**Supplementary Note: Sequential edits to a 93-residue minibinder against a Solanaceae ubiquitin-like domain**

Target, a ubiquitin-like domain-containing protein from Solanaceae (possibly one domain of a longer chain): MAGGPRIRIKVESPTSKFYTEVRGNSTVKELMKIIIKVWGDEYMSVYHKSTKMKSDQPLSAYHIKDGSIVKIKIFAEPPDEPPQRPTWTRQPLASGHST
Starting minibinder: SAEEIIEDFIRLREKEAKFNSAKALIEFRRKLEKAAKNPDDVNKIYSVLLKKKNKASDEQLAFILRILRRRARKYKSLAPLREKIEELLREAS

Modelled complex:
């Protein structure tokens, strides 16, 4: 469905950047598809400011407008699970680890 | 040709808006991937990139190297090339 004005946003990674046009009612997933076409990495997290964005939400849900900056982190492969805190608290997930 | 594709991409830096636009980057990626159909093509593109390394910015080098790395993953014979690319990516970052 055609809707919402086109906006120009900046996409940043730690090393690179580009600009793209999207509609404000586009989903985060649609933006992620553009990023994949540009940089080729499939496993990423996208952020506006410090908020991690969910792929099924519209960009407008995160108040993204013309001139907004979206930051990304790219993973080489899907994480098996969210990273745990460092092991000063013991890792029960490691086989055979017990107190 | 690989030479023409890379030279055109290097010239995009002269027009900042083109280098940083998704449309321009996606078009260049598609052209380079079409030119990289087999291991010999990947090696040729890498050789051309090395010859023009001094003309490209670190961002341009990293962008092309990531495309070559992804394409080289399709071929076991290119494992040594993948290692060289990884080294260059660490230097360009």
């Amino acid at each position: 469905m055609a809707g919402g004005p086109r906006i120009r946003i900046k996409v940043e990674s730690p090393t690179s950047k580009f600009y793209t046009e999207v509609r404000g009612n586009s989903t985060v997933k649609e933006l992620m598809k553009i990023i994949i076409k540009v940089w080729g990495d499939e496993y990423m997290s996208v952020y506006h400011k410090s908020t991690k964005m969910k792929s099924d939400q519209p960009l407008s849900a995160y108040h993204i407008k013309d001139g907004s900056i979206v930051k990304i982190k790219i993973f080489a492969e899907p994480p098996d699970e969210p990273p745990q805190r460092p092991t000063w608290t013991r890792q029960p997930l490691a086989s055979g680890h017990s107190t | 040709s690989a030479e023409e594709i890379i030279e055109d991409f290097i010239r995009l830096r002269e027009k900042e808006a083109k280098f940083n636009s998704a449309k321009a980057l996606i078009e260049f990626r598609r052209k380079l991937e079409k030119a990289a159909k087999n291991p010999d093509d990947v090696n040729k593109i890498y050789s051309v990139l090395l010859k023009k390394k001094n003309k490209a910015s670190d961002e341009q080098l990293a962008f092309i190297l990531r495309i070559l790395r992804r394409r080289a993953r399709k071929y076991k014979s290119l494992a040594p090339l993948r290692e060289k690319i990884e080294e260059l990516l660490r230097e360009a970052s």

The binding site on the target combined the edge of a sheet with part of a helix. Lys17, Phe18, Tyr19 and Thr20 lay on a strand, and Ile34, Lys37, Val38 and Trp39 on a helix. In the starting design, the binder's Asn20, in a loop, and Ala22, at the start of its second helix, each made a backbone-to-backbone hydrogen bond with target Tyr19. Along the same helix, Leu25 sat against Phe18 and Val38, and Ile26 against Lys37 and Val38. From the fourth helix, Phe63 covered Val38 and Trp39. The site was therefore partly greasy and partly charged, with lysines at its margins. Both the structures and the changes in binding described here were computed with a structure prediction model; nothing was tested at the bench.

Step 1. The first edit was I26A + R30P, made to the starting design, with both positions on the binder's second helix. Ile26 had packed against target Lys37 and Val38, while Arg30 had stood near Lys37, a neighbor of the same charge. Computed binding went down sharply, and the starting design was kept. The model no longer placed the binder with confidence, so no new contacts could be read. Alanine offers less greasy surface than isoleucine, and proline tends to disrupt helices; either could have contributed, and the pair cannot be separated.

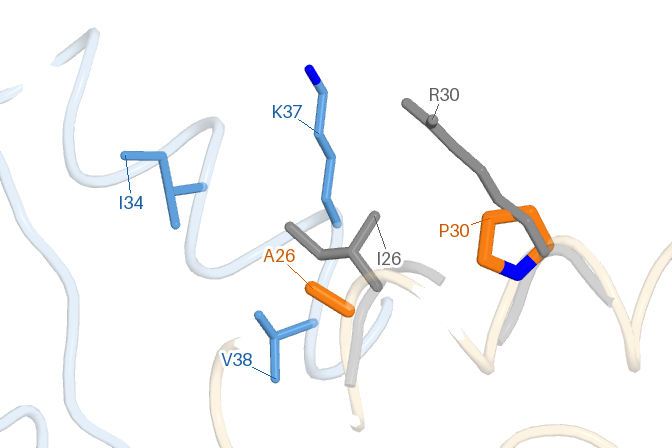
Close-up of I26A + R30P, the variant laid onto the earlier design's pose, with old side chains in gray, new ones in orange and the target's Ile34, Lys37 and Val38 in blue. Throughout, dashed lines are the polar contacts of just the one model drawn; the text goes by what most predictions agree on, which may be fewer bonds.

Step 2. The next edit, I26D + R29Y, again changed the second helix of the starting design. Ile26 had its contacts with target Lys37 and Val38; Arg29, on the neighboring turn position, only grazed Lys37, Val38, Trp39 and Gly40. The double edit is expected to reduce affinity greatly, and it was not carried forward. Once more the predicted placement was too uncertain to give contacts. Aspartate could in principle attract Lys37, but it is a poor substitute for a greasy side chain beside Val38, which may be part of the reason. The share due to R29Y remained unknown.

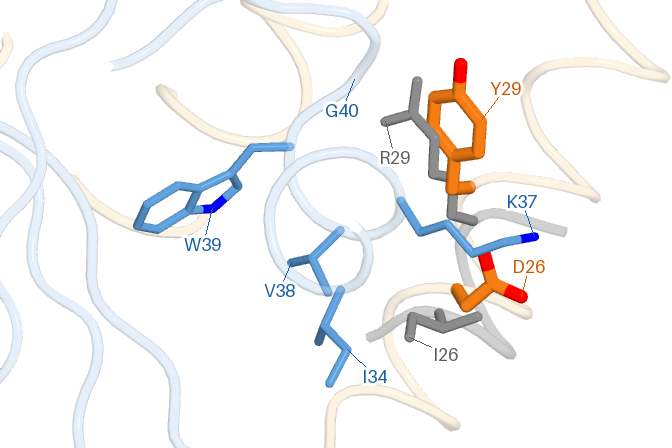
Close-up of I26D + R29Y, with the target's Ile34, Lys37, Val38, Trp39 and Gly40 drawn.

Step 3. R29W changed Arg29 alone, still in the starting design. The arginine had made only light contact with target Lys37, Val38, Trp39 and Gly40. With tryptophan there, computed binding fell steeply, and the starting design remained the best design so far. No trustworthy pose came out, so the fate of the neighboring contacts is unknown. A likely reason is size and shape: a broad, rigid ring system replaced a slender, flexible charged chain at a crowded edge of the site.

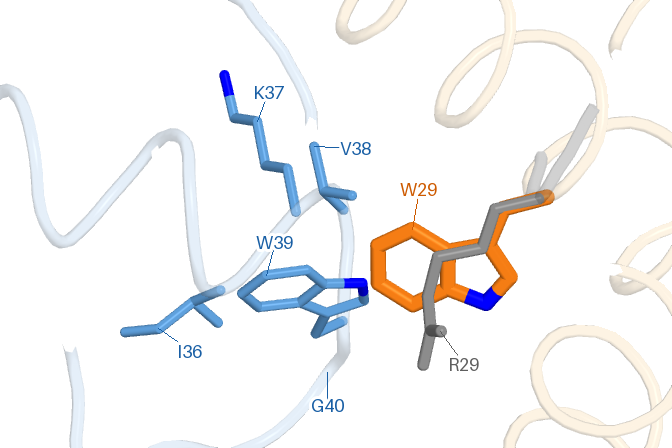
Close-up of R29W, the variant laid onto the earlier design's pose, with the target's Ile36, Lys37, Val38, Trp39 and Gly40 drawn.

Step 4. A22F placed a large aromatic residue at the start of the second helix. Ala22 had fitted against target Phe18 and Thr20, and its backbone had bonded to the backbone of Tyr19. The edit is expected to reduce affinity by a large margin, so the starting design was retained. The model gave no dependable placement for the variant. Phenylalanine is much bulkier than alanine, and it probably could not be accommodated where the binder's backbone runs so close to the target strand.

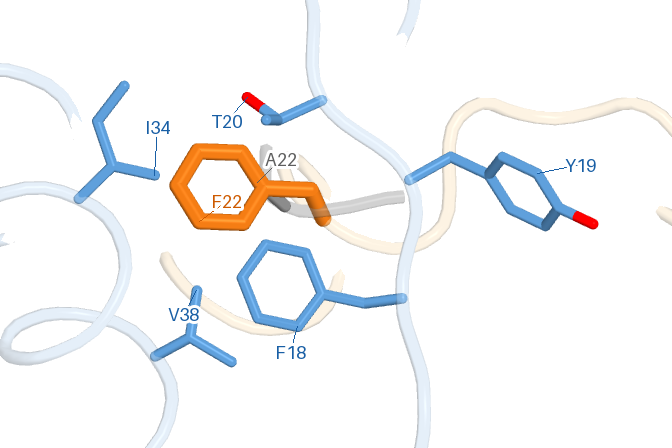
Close-up of A22F, the variant laid onto the earlier design's pose, with the target's Phe18, Tyr19, Thr20, Ile34 and Val38 drawn.

Step 5. S21D + S93Q changed two loop residues of the starting design. Ser21, just ahead of the second helix, had lightly touched target Tyr19, and Ser93, the last residue of the binder, had lightly touched Thr15. Computed binding went up, and the double variant became the best design so far. Asp21 now formed a salt bridge with target Arg8, while Gln93 still made only slight contact with Thr15. The new pairing of opposite charges is a plausible source of the gain, but the two edits were made together and neither can be credited alone.

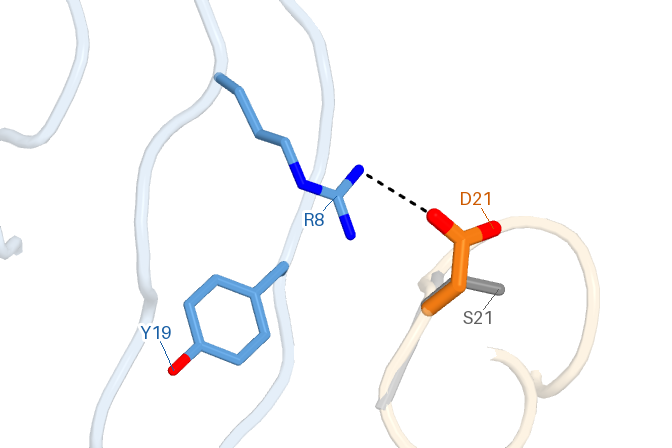
Close-up of S21D, with the target's Arg8 and Tyr19 drawn.

Step 6. A22V + Q93H was built on that new design. Ala22 held the same place as before, against target Phe18 and Thr20 with its backbone bonded to Tyr19, and Gln93 brushed Thr15. The result was a steep drop in computed binding, and the edit was dropped. Confidence in the placement was lost, leaving no contacts to compare. Valine is only modestly larger than alanine, yet the extra bulk beside the target strand may have been unwelcome, as may have been the case for phenylalanine. The histidine could also have played a part.

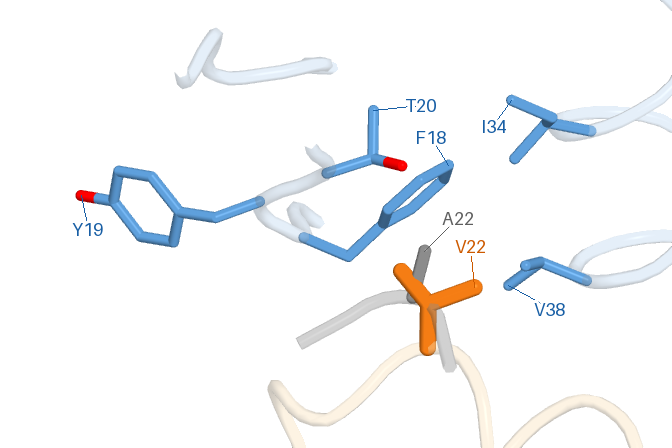
Close-up of A22V, with the target's Phe18, Tyr19, Thr20, Ile34 and Val38 drawn.

Step 7. R69L replaced a charged residue with a greasy one on the fourth helix of the best design so far. Arg69 had no lasting contact with the target. The edit is expected to enhance affinity, and it was carried forward. Leu69 did not touch the target either, so the interface contacts do not explain the gain. Any benefit would have to be indirect, perhaps within the binder itself, but the model's contacts do not show it.

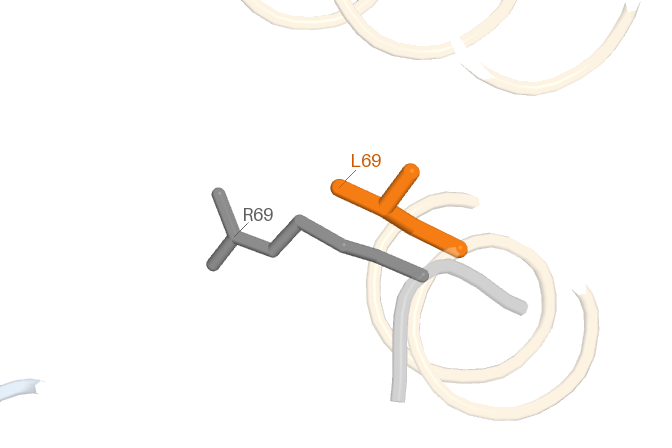
Close-up of R69L, with no target residue close enough to be drawn.

Step 8. D21R reversed the charge at position 21, in the loop before the second helix. Asp21 had been paired with target Arg8 in a salt bridge. Computed binding went down sharply, and Asp21 was kept. Arg21 made only glancing contact with Tyr19, and the salt bridge was gone. The likely reason is charge: an arginine cannot pair with Arg8 and would tend to be repelled by it.

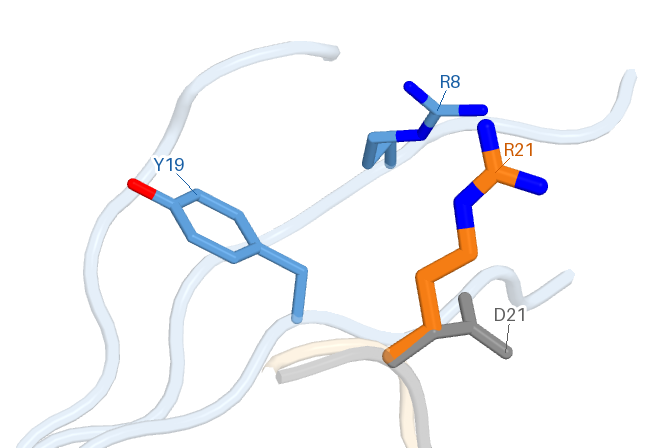
Close-up of D21R, with the target's Arg8 and Tyr19 drawn.

Step 9. E59F swapped an acidic residue for an aromatic one on the fourth helix. In the best design so far, Glu59 had formed a salt bridge with target Lys17. Despite the loss of that charge pair, computed binding went up, and E59F joined the edits carried forward. Phe59 itself touched Ser16 and Lys17 only lightly. Elsewhere, Gln93 gained a hydrogen bond to Thr15. That new bond may account for part of the gain, though the light contacts of the phenylalanine do not explain why it should outdo a salt bridge.

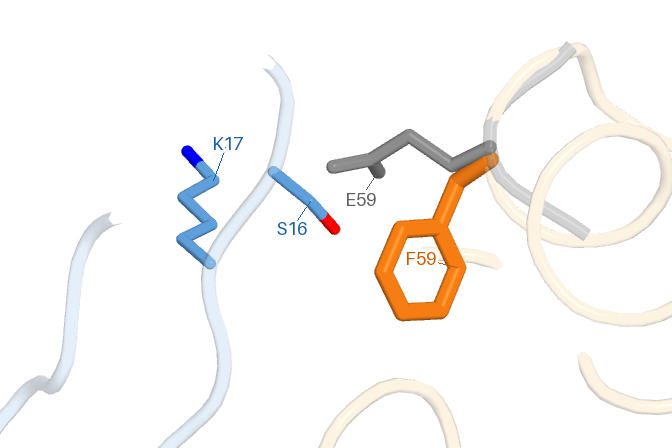
Close-up of E59F, the old binder laid onto the new pose, with the target's Ser16 and Lys17 drawn.

Step 10. D21E returned to position 21 and kept the negative charge while lengthening the side chain by one carbon. Asp21 had its salt bridge with target Arg8. The longer acid is expected to reduce affinity greatly, so aspartate stayed in the best design so far. Yet Glu21 still formed a salt bridge with Arg8. The listed contacts therefore do not explain the size of the drop; the extra length may matter, but that is only a guess.

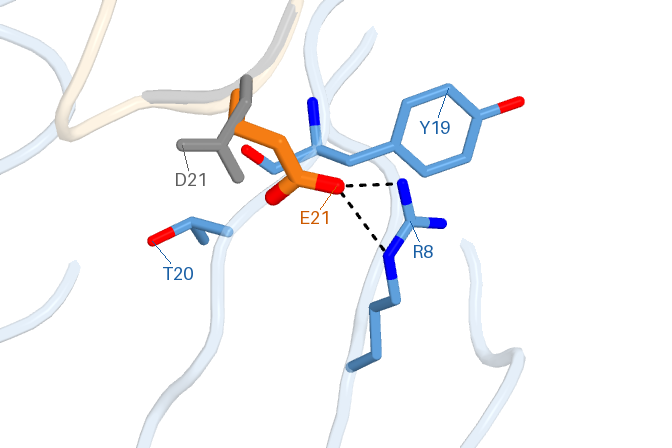
Close-up of D21E, with the target's Arg8, Tyr19 and Thr20 drawn.

Step 11. R66L removed a charge from the fourth helix. Arg66 had formed a hydrogen bond to target Thr15. Computed binding dropped by a wide margin, and the arginine was retained. The variant had no reliable pose, so its contacts could not be described. A leucine side chain cannot form hydrogen bonds, and losing the bond to Thr15 is a likely part of the cause.

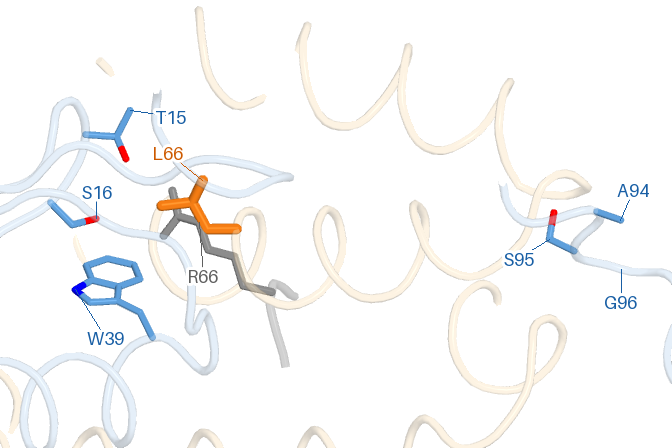
Close-up of R66L, with the target's Thr15, Ser16, Trp39, Ala94, Ser95 and Gly96 drawn.

Step 12. Q93H tested histidine alone at the binder's last position. In the best design so far, Gln93 both packed against target Thr15 and made a hydrogen bond to it. The edit is expected to reduce affinity, a plain loss rather than a steep one, and glutamine was kept. His93 barely met Thr15, and the hydrogen bond was absent. Histidine is polar too, so polarity alone was not enough; the weaker contact with Thr15 is the probable reason.

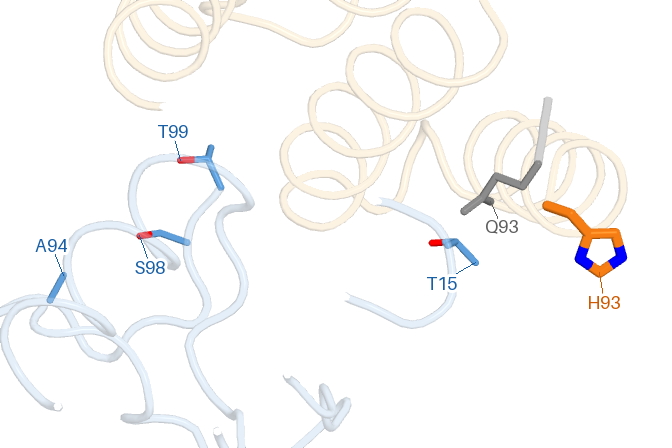
Close-up of Q93H, with the target's Thr15, Ala94, Ser98 and Thr99 drawn.

Step 13. L69M + R70V altered two neighboring residues of the fourth helix. Leu69 had no steady contact with the target, whereas the side chain of Arg70 had made a hydrogen bond to the backbone of Gly40. Computed binding went down, and neither edit was adopted. Met69 and Val70 both lacked steady target contacts. Phe59 now packed against Ser16, but Gln93 lost its packing and its hydrogen bond to Thr15. Valine's side chain cannot replace the bond arginine made to Gly40, which probably contributed; the effect of L69M was not isolated.

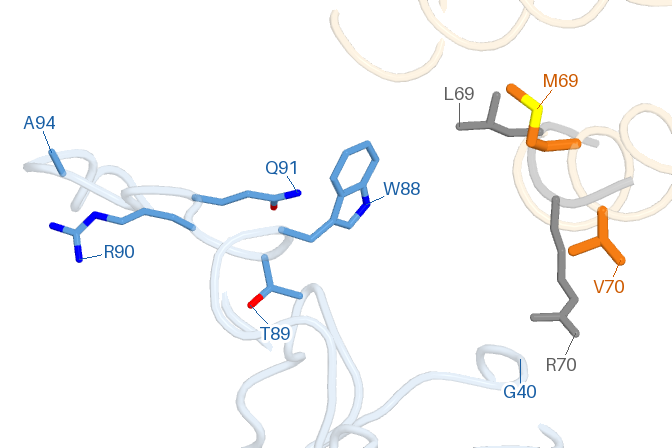
Close-up of L69M + R70V, with the target's Gly40, Trp88, Thr89, Arg90, Gln91 and Ala94 drawn.

Step 14. Q93Y put a large aromatic residue at the end of the chain, where Gln93 had packed on and hydrogen-bonded to target Thr15. The fall in computed binding was large, and the best design so far kept its glutamine. Tyr93 made only faint contact with Thr15, the binder's predicted position shifted, and Phe59 came to pack on Ser16. That added contact did not offset the loss. The bulk of tyrosine may have prevented it from settling where glutamine had been.

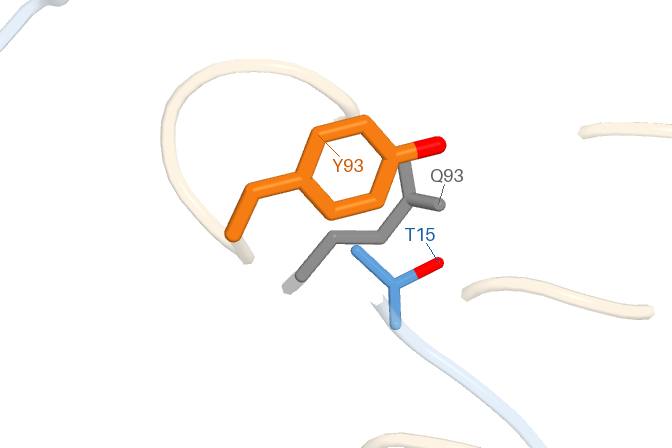
Close-up of Q93Y, the old binder laid onto the new pose, with the target's Thr15 drawn.

Step 15. F59W + R66M changed two residues of the fourth helix. Phe59 had lightly touched target Ser16 and Lys17, and Arg66 had held its hydrogen bond to Thr15. The pair is expected to reduce affinity sharply, and it was set aside. Trp59 actually gained contacts, packing on Ser16 with a hydrogen bond to it and another to the backbone of Lys17. Met66, however, only skimmed Asp41. The pose moved, and the hydrogen bonds from Arg29 to the backbone of Val38 and from Gln93 to Thr15 were lost. Methionine cannot stand in for arginine's charged, hydrogen-bonding group, a likely factor, but the two edits remain entangled.

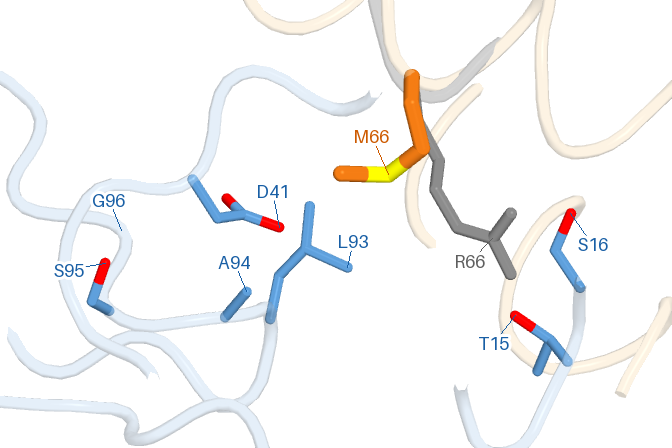
Close-up of R66M, with the target's Thr15, Ser16, Asp41, Leu93, Ala94, Ser95 and Gly96 drawn.

Step 16. L89V + Q93L combined an edit in the fifth helix with one at the chain's end. Leu89 had no steady target contact; Gln93 had its packing and hydrogen bond with target Thr15. Computed binding went down steeply, and the best design so far stood unchanged. Neither Val89 nor Leu93 held the target steadily, the pose shifted, and Arg29 lost its hydrogen bond to the backbone of Val38. Leucine's side chain cannot form the hydrogen bond that glutamine did, which may explain part of the drop; the role of L89V is unknown.

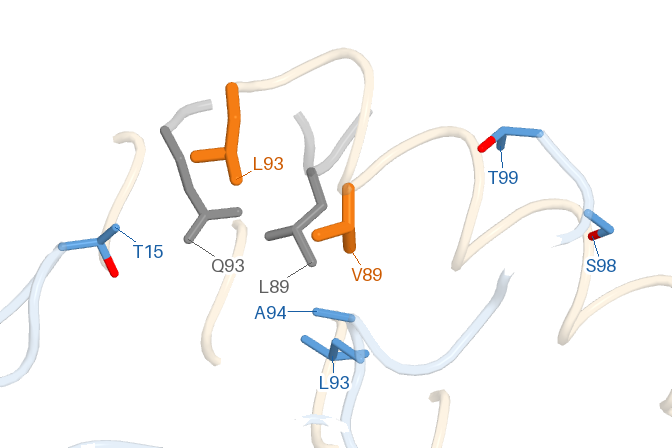
Close-up of L89V + Q93L, with the target's Thr15, Leu93, Ala94, Ser98 and Thr99 drawn.

The best design overall was the one reached at step 9, carrying S21D + E59F + R69L + S93Q relative to the start. Its computed binding was far better than that of the starting design, and its interface was predicted with confidence.

Final minibinder: SAEEIIEDFIRLREKEAKFNDAKALIEFRRKLEKAAKNPDDVNKIYSVLLKKKNKASDFQLAFILRILLRRARKYKSLAPLREKIEELLREAQ

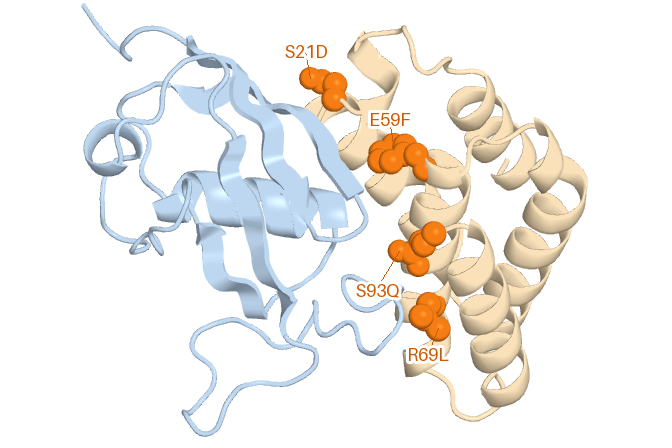
The whole final complex, with the target in pale blue, the binder in pale orange and the side chains that differ from the start shown as orange spheres.

What the predictions favor for this target is a greasy center framed by well-placed polar contacts. In the center, Leu25, Ile26 and Phe63 of the binder cover target Phe18, Lys37, Val38 and Trp39. Leu25 and Phe63 were never edited, and Ile26 was changed only alongside other residues, so their importance is inferred from their contacts. Next to the target strand, position 22 favors a small residue: phenylalanine alone was strongly disfavored, and valine also fared badly, though in company with Q93H. Asn20 and Ala22 both use their backbones to bond to Tyr19, which argues for leaving room there.

At the edges, the kind of polar side chain matters. Position 21 favors aspartate, facing Arg8; arginine and even glutamate were much worse, so a salt bridge by itself is no guarantee. Position 66 favors arginine, which reaches Thr15, and leucine there was costly. Arginine at 29 and 70 can bond to the backbones of Val38 and Gly40; tryptophan at 29 was strongly disfavored, while the evidence at 70 comes from a double edit. Position 93 favors glutamine against Thr15, with histidine worse and tyrosine much worse.

Two gains resist a simple contact-based account: phenylalanine over glutamate at 59, and leucine over arginine at 69, which does not touch the target. The predictions therefore advise against bulk beside the strand, against greasy replacements for the arginine at 66, and against judging an edit by its new contacts alone, since Trp59 gained several in a variant that was still predicted to bind far less well.